# Fitting a nanobody to a helix-turn-helix regulator

A phenylalanine sits between a leucine and a tyrosine near the end of a helix, its flat, oily ring unable to form an ordinary hydrogen bond. It belongs to the target of this design run, a helix-turn-helix transcriptional regulator from Eubacteriales.

Target sequence: MFPHIRSLREDRDLTQQQLADYLHISQATYSRYENGEMNIPNLTLKRLALFYNVSIDYLLEEEEDKT

Starting nanobody: QVQLQESGGGLVAAGGSLRLSCAASGNIDRIIIMGWYRQAPGKERELVASIFIFGNTNYADSVKGRFTISRDNAKNTVYLAMASLKPEDTAVYYCAASYGALTRSSLYRASGYDYWGQGTQVTVSS

Predicted structure:
Amino acid sequence: MFPHIRSLREDRDLTQQQLADYLHISQATYSRYENGEMNIPNLTLKRLALFYNVSIDYLLEEEEDKT
Amino acid sequence: QVQLQESGGGLVAAGGSLRLSCAASGNIDRIIIMGWYRQAPGKERELVASIFIFGNTNYADSVKGRFTISRDNAKNTVYLAMASLKPEDTAVYYCAASYGALTRSSLYRASGYDYWGQGTQVTVSS
């Protein structure tokens, strides 16, 4: 689960369909990437990092573990 | 590095129309949002309109229904069609660009934009 990918989109009032269109993939595929149900290809991560102007490391930060 | 060049400003009578153009050059493949700001004497710069690379747009309430922003992706040029112009539209109009998609709050702040043009004067006579 990559919470930053979802929050980056929602904070900008963008839909999953808009991101899917930008990435030239289906909305279903984008949803699977955003929910962590599929591995995100390296090129897709690069495009997301450029789109949001953030690092790939930030995109790949996972939910905080509670210990 | 991005360069923004505005054109199309000038003097126009109230009720008239004008179209501004902003051509982007340089490292433009990372530009996600372009937009227009304006600044009247003694006032802060304010958003007029913005457009995402997807084509979705945002407008200031004061210009809704009168101004239309559009983008020609092949020319990397953004246009502002201004109709029904009023004397209160008199300002220097600035083109701005951002490398990243801006949050809803940052979209309305000049600090969210990375690059600026030199400005073009629009004067609307009564």

Nobody measured binding here: every structure and outcome was computed. Each step edited the best design so far, and residues are numbered sequentially along each chain, not by an antibody scheme.

## The binding loops CDR2 and CDR3

In the N58D variant, edited in CDR2, predicted recognition of the target was about equal to that of the starting nanobody. Neither could be placed on the target with confidence, so the added negative charge had no contacts to interpret. The edit was dropped.

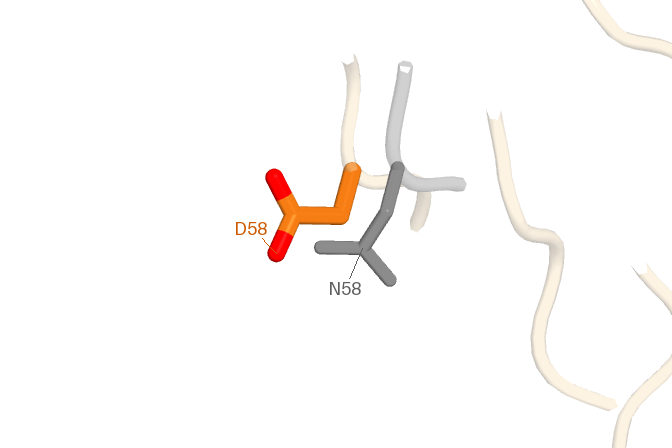
The N58D edit, with no target residue close enough to draw; close-ups show old side chains in gray, new ones in orange and target residues in blue. Here and below, any dashes link polar atoms that lie close in one sampled model; some don't hold up in repeat predictions, and the text doesn't count them.

Pairing L102Q with R104Y in CDR3 was predicted to be unfavorable. One edit made an oily side chain polar and the other removed a positive charge, but the binding geometry stayed uncertain and neither could be singled out. The starting design stood.

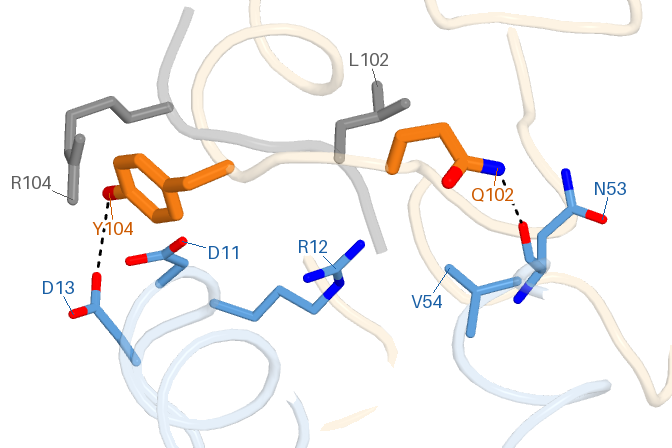
L102Q and R104Y, with the old binder laid onto the new pose, beside target D11, R12, D13, N53 and V54.

Next came S106E in CDR3, and predicted binding improved. The nanobody now took a definite position on the target, although E106 made no consistent contact, so no direct interaction explained the gain. The edit was kept.

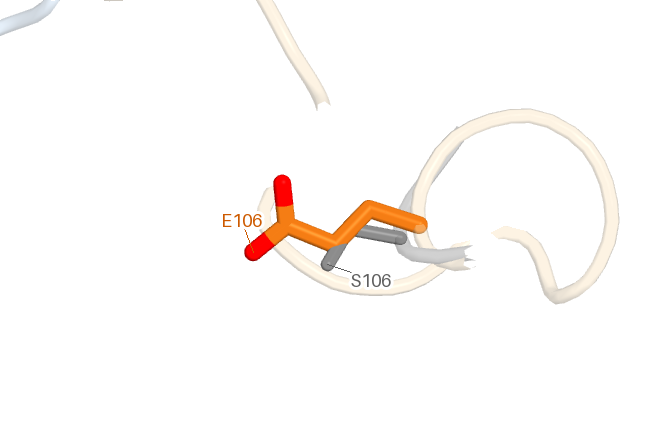
The S106E edit, with no target residue within drawing range.

## CDR3 along target residues 11 to 13

In the L102R variant, modelled recognition was poorer than in the best design so far. Binder L102 had only grazed target R12, and with arginine there the placement became uncertain. Repulsion between the positive charges may have contributed. Leucine stayed.

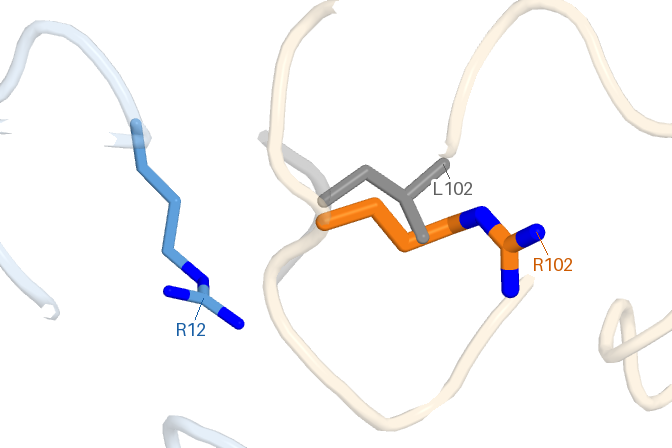
L102R beside target R12.

R104H had essentially no predicted effect. Binder R104 had formed a salt bridge with target D13, whereas histidine hydrogen-bonded to that aspartate and rested against it. The main-chain hydrogen bond to target D11 survived. The salt bridge thus seemed replaceable, but the edit was not adopted.

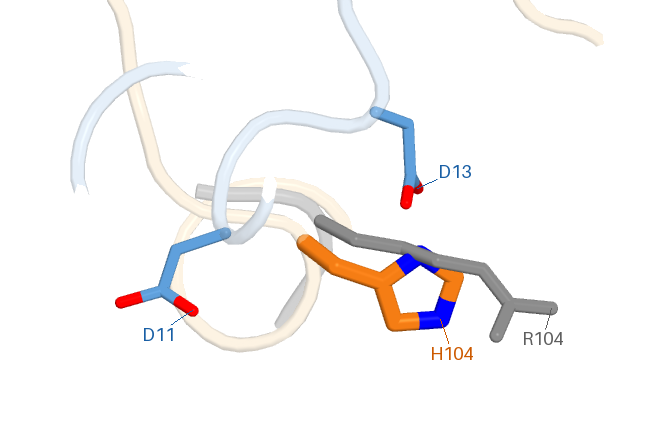
R104H with target D11 and D13.

## CDR3 and CDR1 around target F51

A101L and T103E arrived together, and predicted binding worsened sharply. Binder A101 had nestled against target F51 while its backbone hydrogen-bonded to target R12 and the F51 main chain. Binder T103 had lain against target D11 and R12. The variant had no reliable placement and was discarded. Leucine may have crowded the site, or glutamate may have repelled D11.

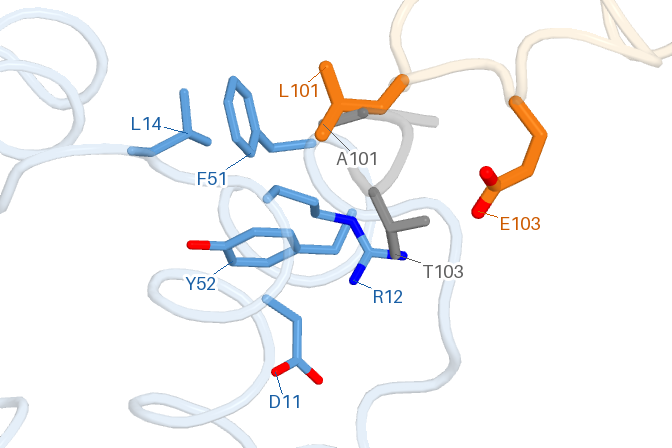
A101L and T103E among target D11, R12, L14, F51 and Y52.

In the variant combining I32L, L102Y and T103K, computed recognition was far poorer. Binder I32, in CDR1, had leaned on target F51, while binder L102 skimmed target R12 and binder T103 met target D11 and R12. No dependable arrangement remained to show which edit was responsible, and none was kept.

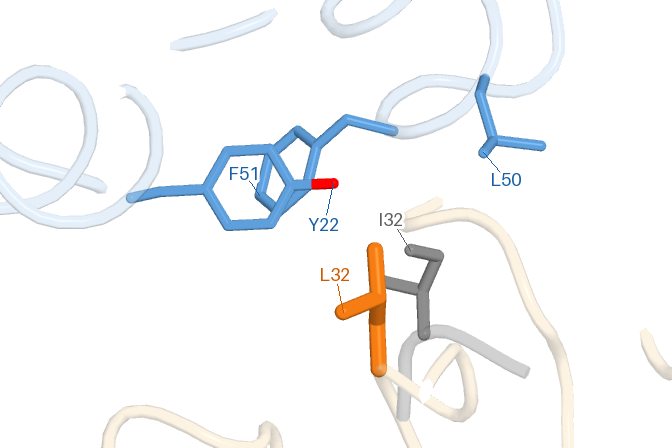
I32L near target Y22, L50 and F51.

A101W alone was unfavorable in the prediction and was rejected. The alanine's hold on target R12 and F51 gave way to an uncertain placement. A residue that bonds through its backbone must sit close to its partner, which probably left little room for tryptophan.

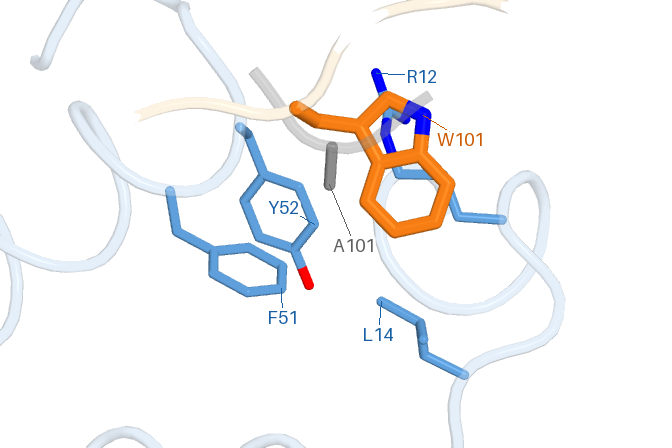
A101W with target R12, L14, F51 and Y52.

With G100N and Y108R, both in CDR3, predicted binding improved. Binder G100 had only brushed target residues L50 to N53. Asparagine hydrogen-bonded to the L50 backbone and settled against N53, while binder F52 lost its contact with target F51. Binder position 108 made no lasting contact before or after. That made the new amide the likelier contributor, though this step did not isolate it. Both edits were carried forward.

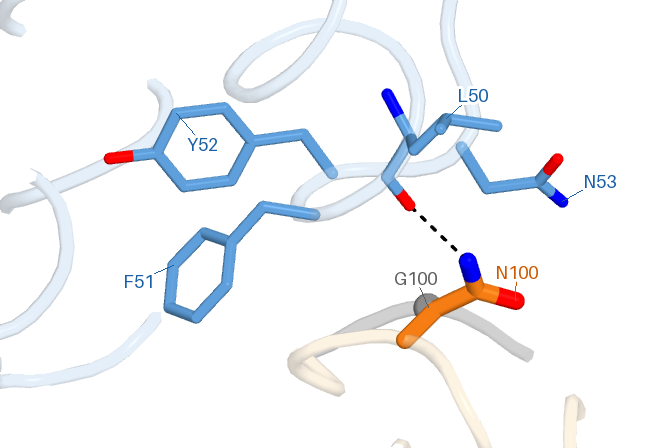
G100N beside target L50, F51, Y52 and N53.

## The hydrophobic patch and its neighbors

In the F54L variant, predicted recognition roughly matched the best design so far. This CDR2 phenylalanine had spanned target L14, Q18, Y22 and F51, whereas the smaller leucine lay against Y22 alone. The contacts did not explain why the loss cost so little. Phenylalanine was retained.

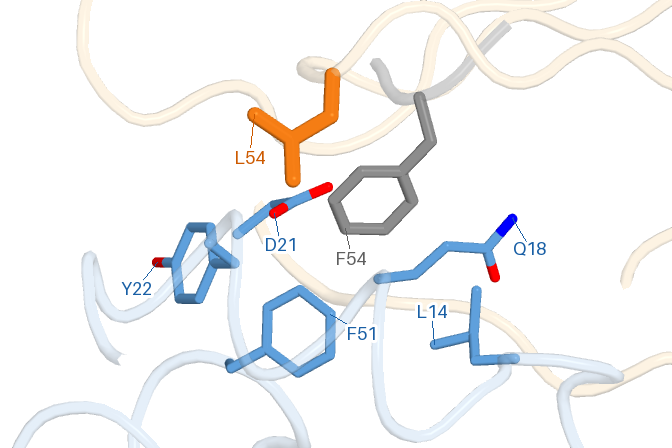
F54L with target L14, Q18, D21, Y22 and F51.

Y99L, in CDR3, was computed to be favorable and was kept. Both the tyrosine and the smaller leucine made only glancing contact with target L50, so the interface offered no clear reason for the gain.

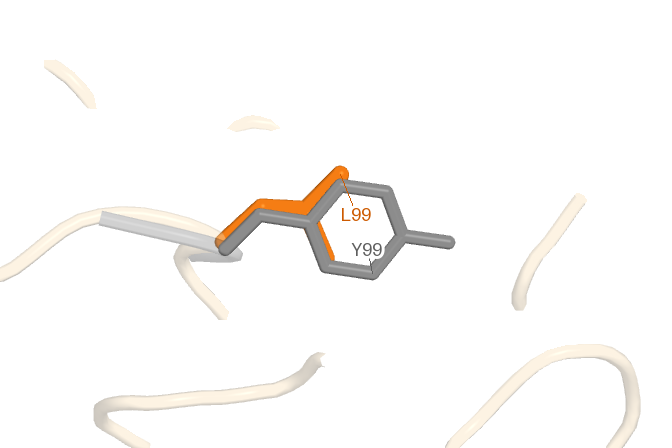
The Y99L edit, with no target residue near enough to show.

The next step combined F52M, F54M and A101Y, and modelled binding worsened. Binder M52 still met target L14, but binder M54 kept only target Q18 and F51. Binder Y101 pressed against target R12, L14 and F51, keeping the backbone hydrogen bond to R12 but losing the one to F51.

Elsewhere, binder I32 and I53 let go of target F51 and Y22, respectively. Binder N100 switched its hydrogen bond from target L50 to N53, and binder N56 gained one to the backbone of target D13. The new contacts apparently did not repay the lost ones, and the set was dropped.

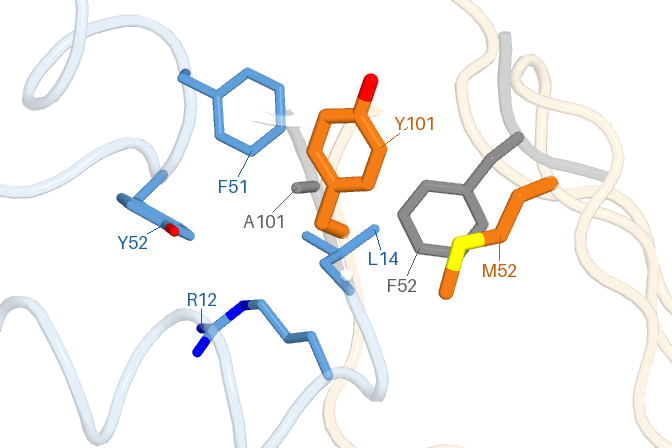
A101Y and F52M with target R12, L14, F51 and Y52.

In the variant carrying F54L, A101L and T103E, predicted recognition was far poorer. The old contacts, from target D11 and R12 across to Y22 and F51, could no longer be assigned with confidence. F54L alone had been tolerated and the other pair had already fared badly, so suspicion fell on the CDR3 edits. All three were discarded.

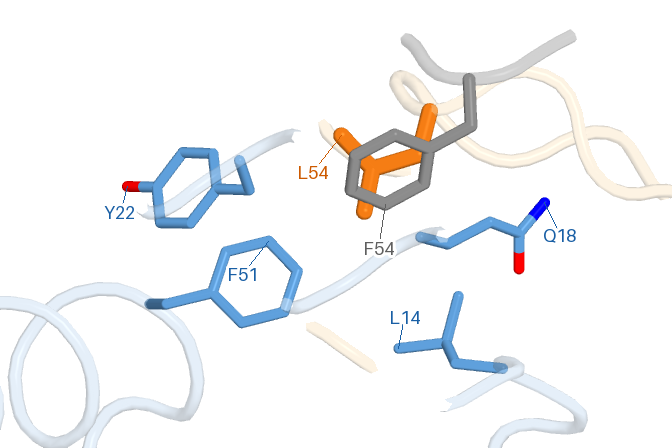
F54L facing target L14, Q18, Y22 and F51.

## Target N53 and the surrounding interface

N100L was predicted to be strongly unfavorable. Leucine still rested against target N53 but could not make asparagine's hydrogen bond to the backbone of target L50. Because the side chains are similar in size, this suggested that the spot preferred a polar group to an oily one. Asparagine stayed.

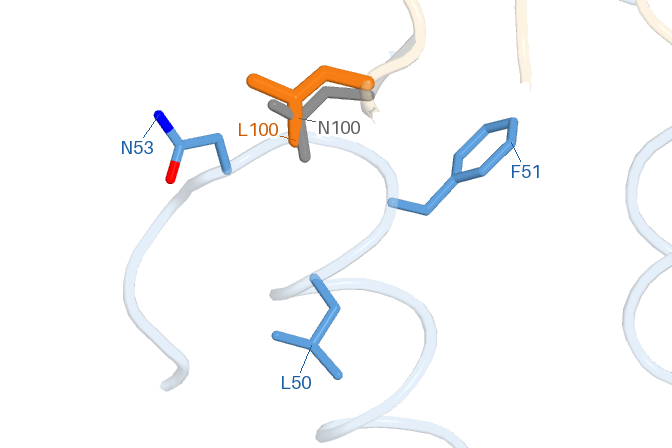
N100L beside target L50, F51 and N53.

Then came G112R in CDR3, and predicted binding held about level. Glycine had made no regular contact, and arginine just reached target N53. Binder E106 gained a salt bridge with target R12, while binder R104 lost its main-chain hydrogen bond to target D11, perhaps an even trade. The edit was not adopted at this step.

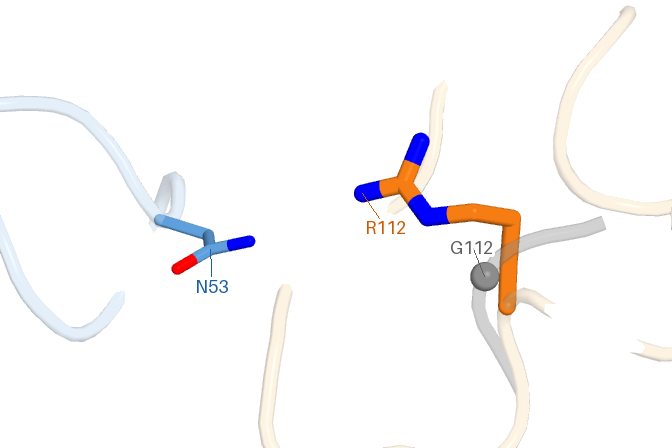
G112R near target N53.

## CDR2 and CDR1 across the target's helices

In the variant with F52D, N58D and G112R, modelled recognition improved, and all three were kept. Binder F52 had rested on target L14, which the shorter, charged aspartate hardly reached. Binder positions 58 and 112 had no stable contacts before or after. Again binder E106 gained its salt bridge to target R12, and binder R104 lost its bond to target D11. That same exchange had brought no benefit with G112R alone, so the contacts left this gain unexplained.

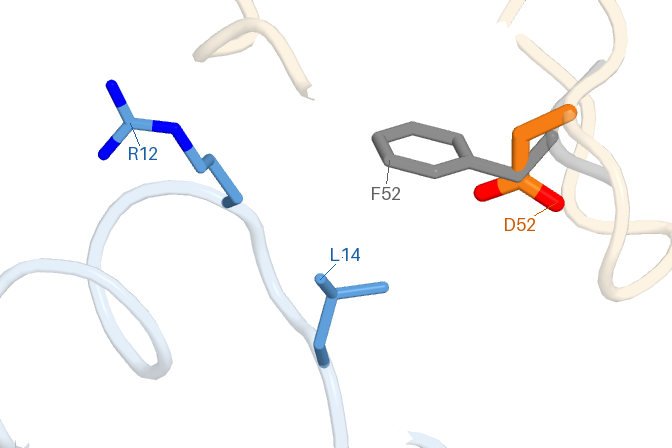
F52D with target R12 and L14.

Together, I32G, F54Y and N100V were strongly unfavorable in the prediction. Glycine removed the side chain that had met target Y22 and F51, and tyrosine added a hydroxyl to the ring lying across target L14, Q18, Y22 and F51. Valine removed the amide that had bonded to target L50 and touched N53. The placement became unreliable, any of the edits could have contributed, and none was kept.

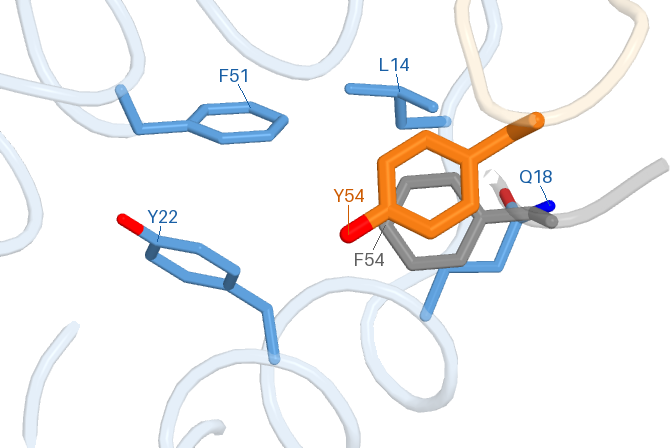
F54Y among target L14, Q18, Y22 and F51.

With R30G in CDR1, computed binding was about unchanged. Arginine had made only faint contact with target L50 and glycine made none that persisted, consistent with a peripheral position. Arginine remained.

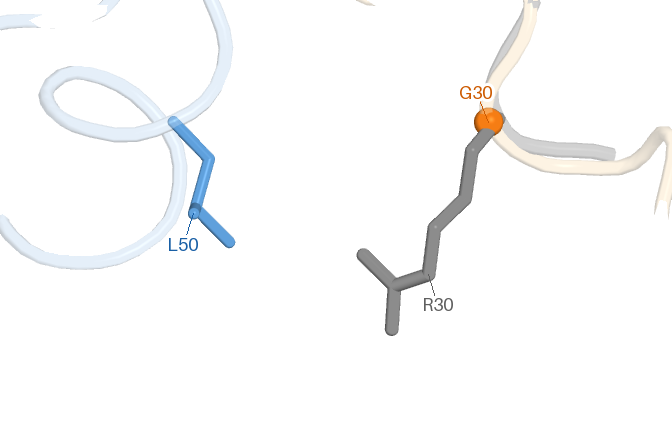
R30G near target L50.

## What this target wants from a binder

The best design overall carried F52D, N58D, Y99L, G100N, S106E, Y108R and G112R. It was predicted to bind far better than the start, with a confidently modelled interface.

Final nanobody: QVQLQESGGGLVAAGGSLRLSCAASGNIDRIIIMGWYRQAPGKERELVASIDIFGNTDYADSVKGRFTISRDNAKNTVYLAMASLKPEDTAVYYCAASLNALTRSELRRASRYDYWGQGTQVTVSS

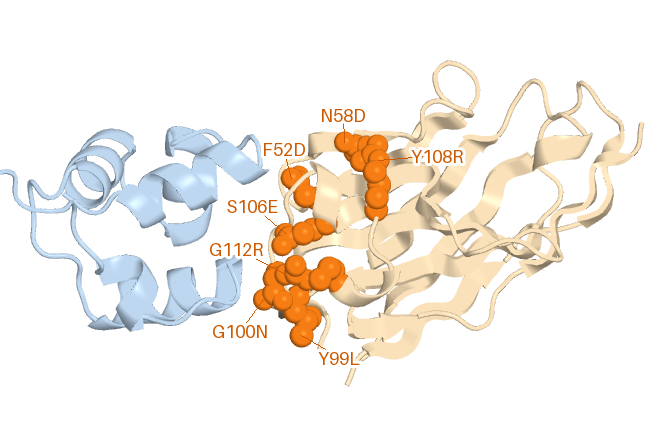
The whole final complex, with the target in pale blue, the binder in pale orange and side chains that differ from the start as orange spheres.

The predictions favor a CDR3 that lies close against the target. That means a small alanine at binder position 101, whose backbone bonds to target R12 and F51, and a polar asparagine at 100 to reach the backbone of target L50. Alongside them, the compact binder T103 rests against target D11 and R12, and the acidic binder E106 pairs with R12.

They also favor hydrophobic cover for target L14, Y22 and F51, supplied by binder I32, I53 and F54, with binder N56 hydrogen-bonding to target Q18. Leucine was tolerated at binder position 54, as were histidine at 104 and glycine at 30. Leucine at 99 was preferred to tyrosine for reasons the contacts did not reveal.

Single edits argue against tryptophan at binder position 101, leucine at 100 and arginine at 102. The predictions also discourage other large residues at 101, a charge at 103 and replacing I32, though those warnings rest only on edits made in combination.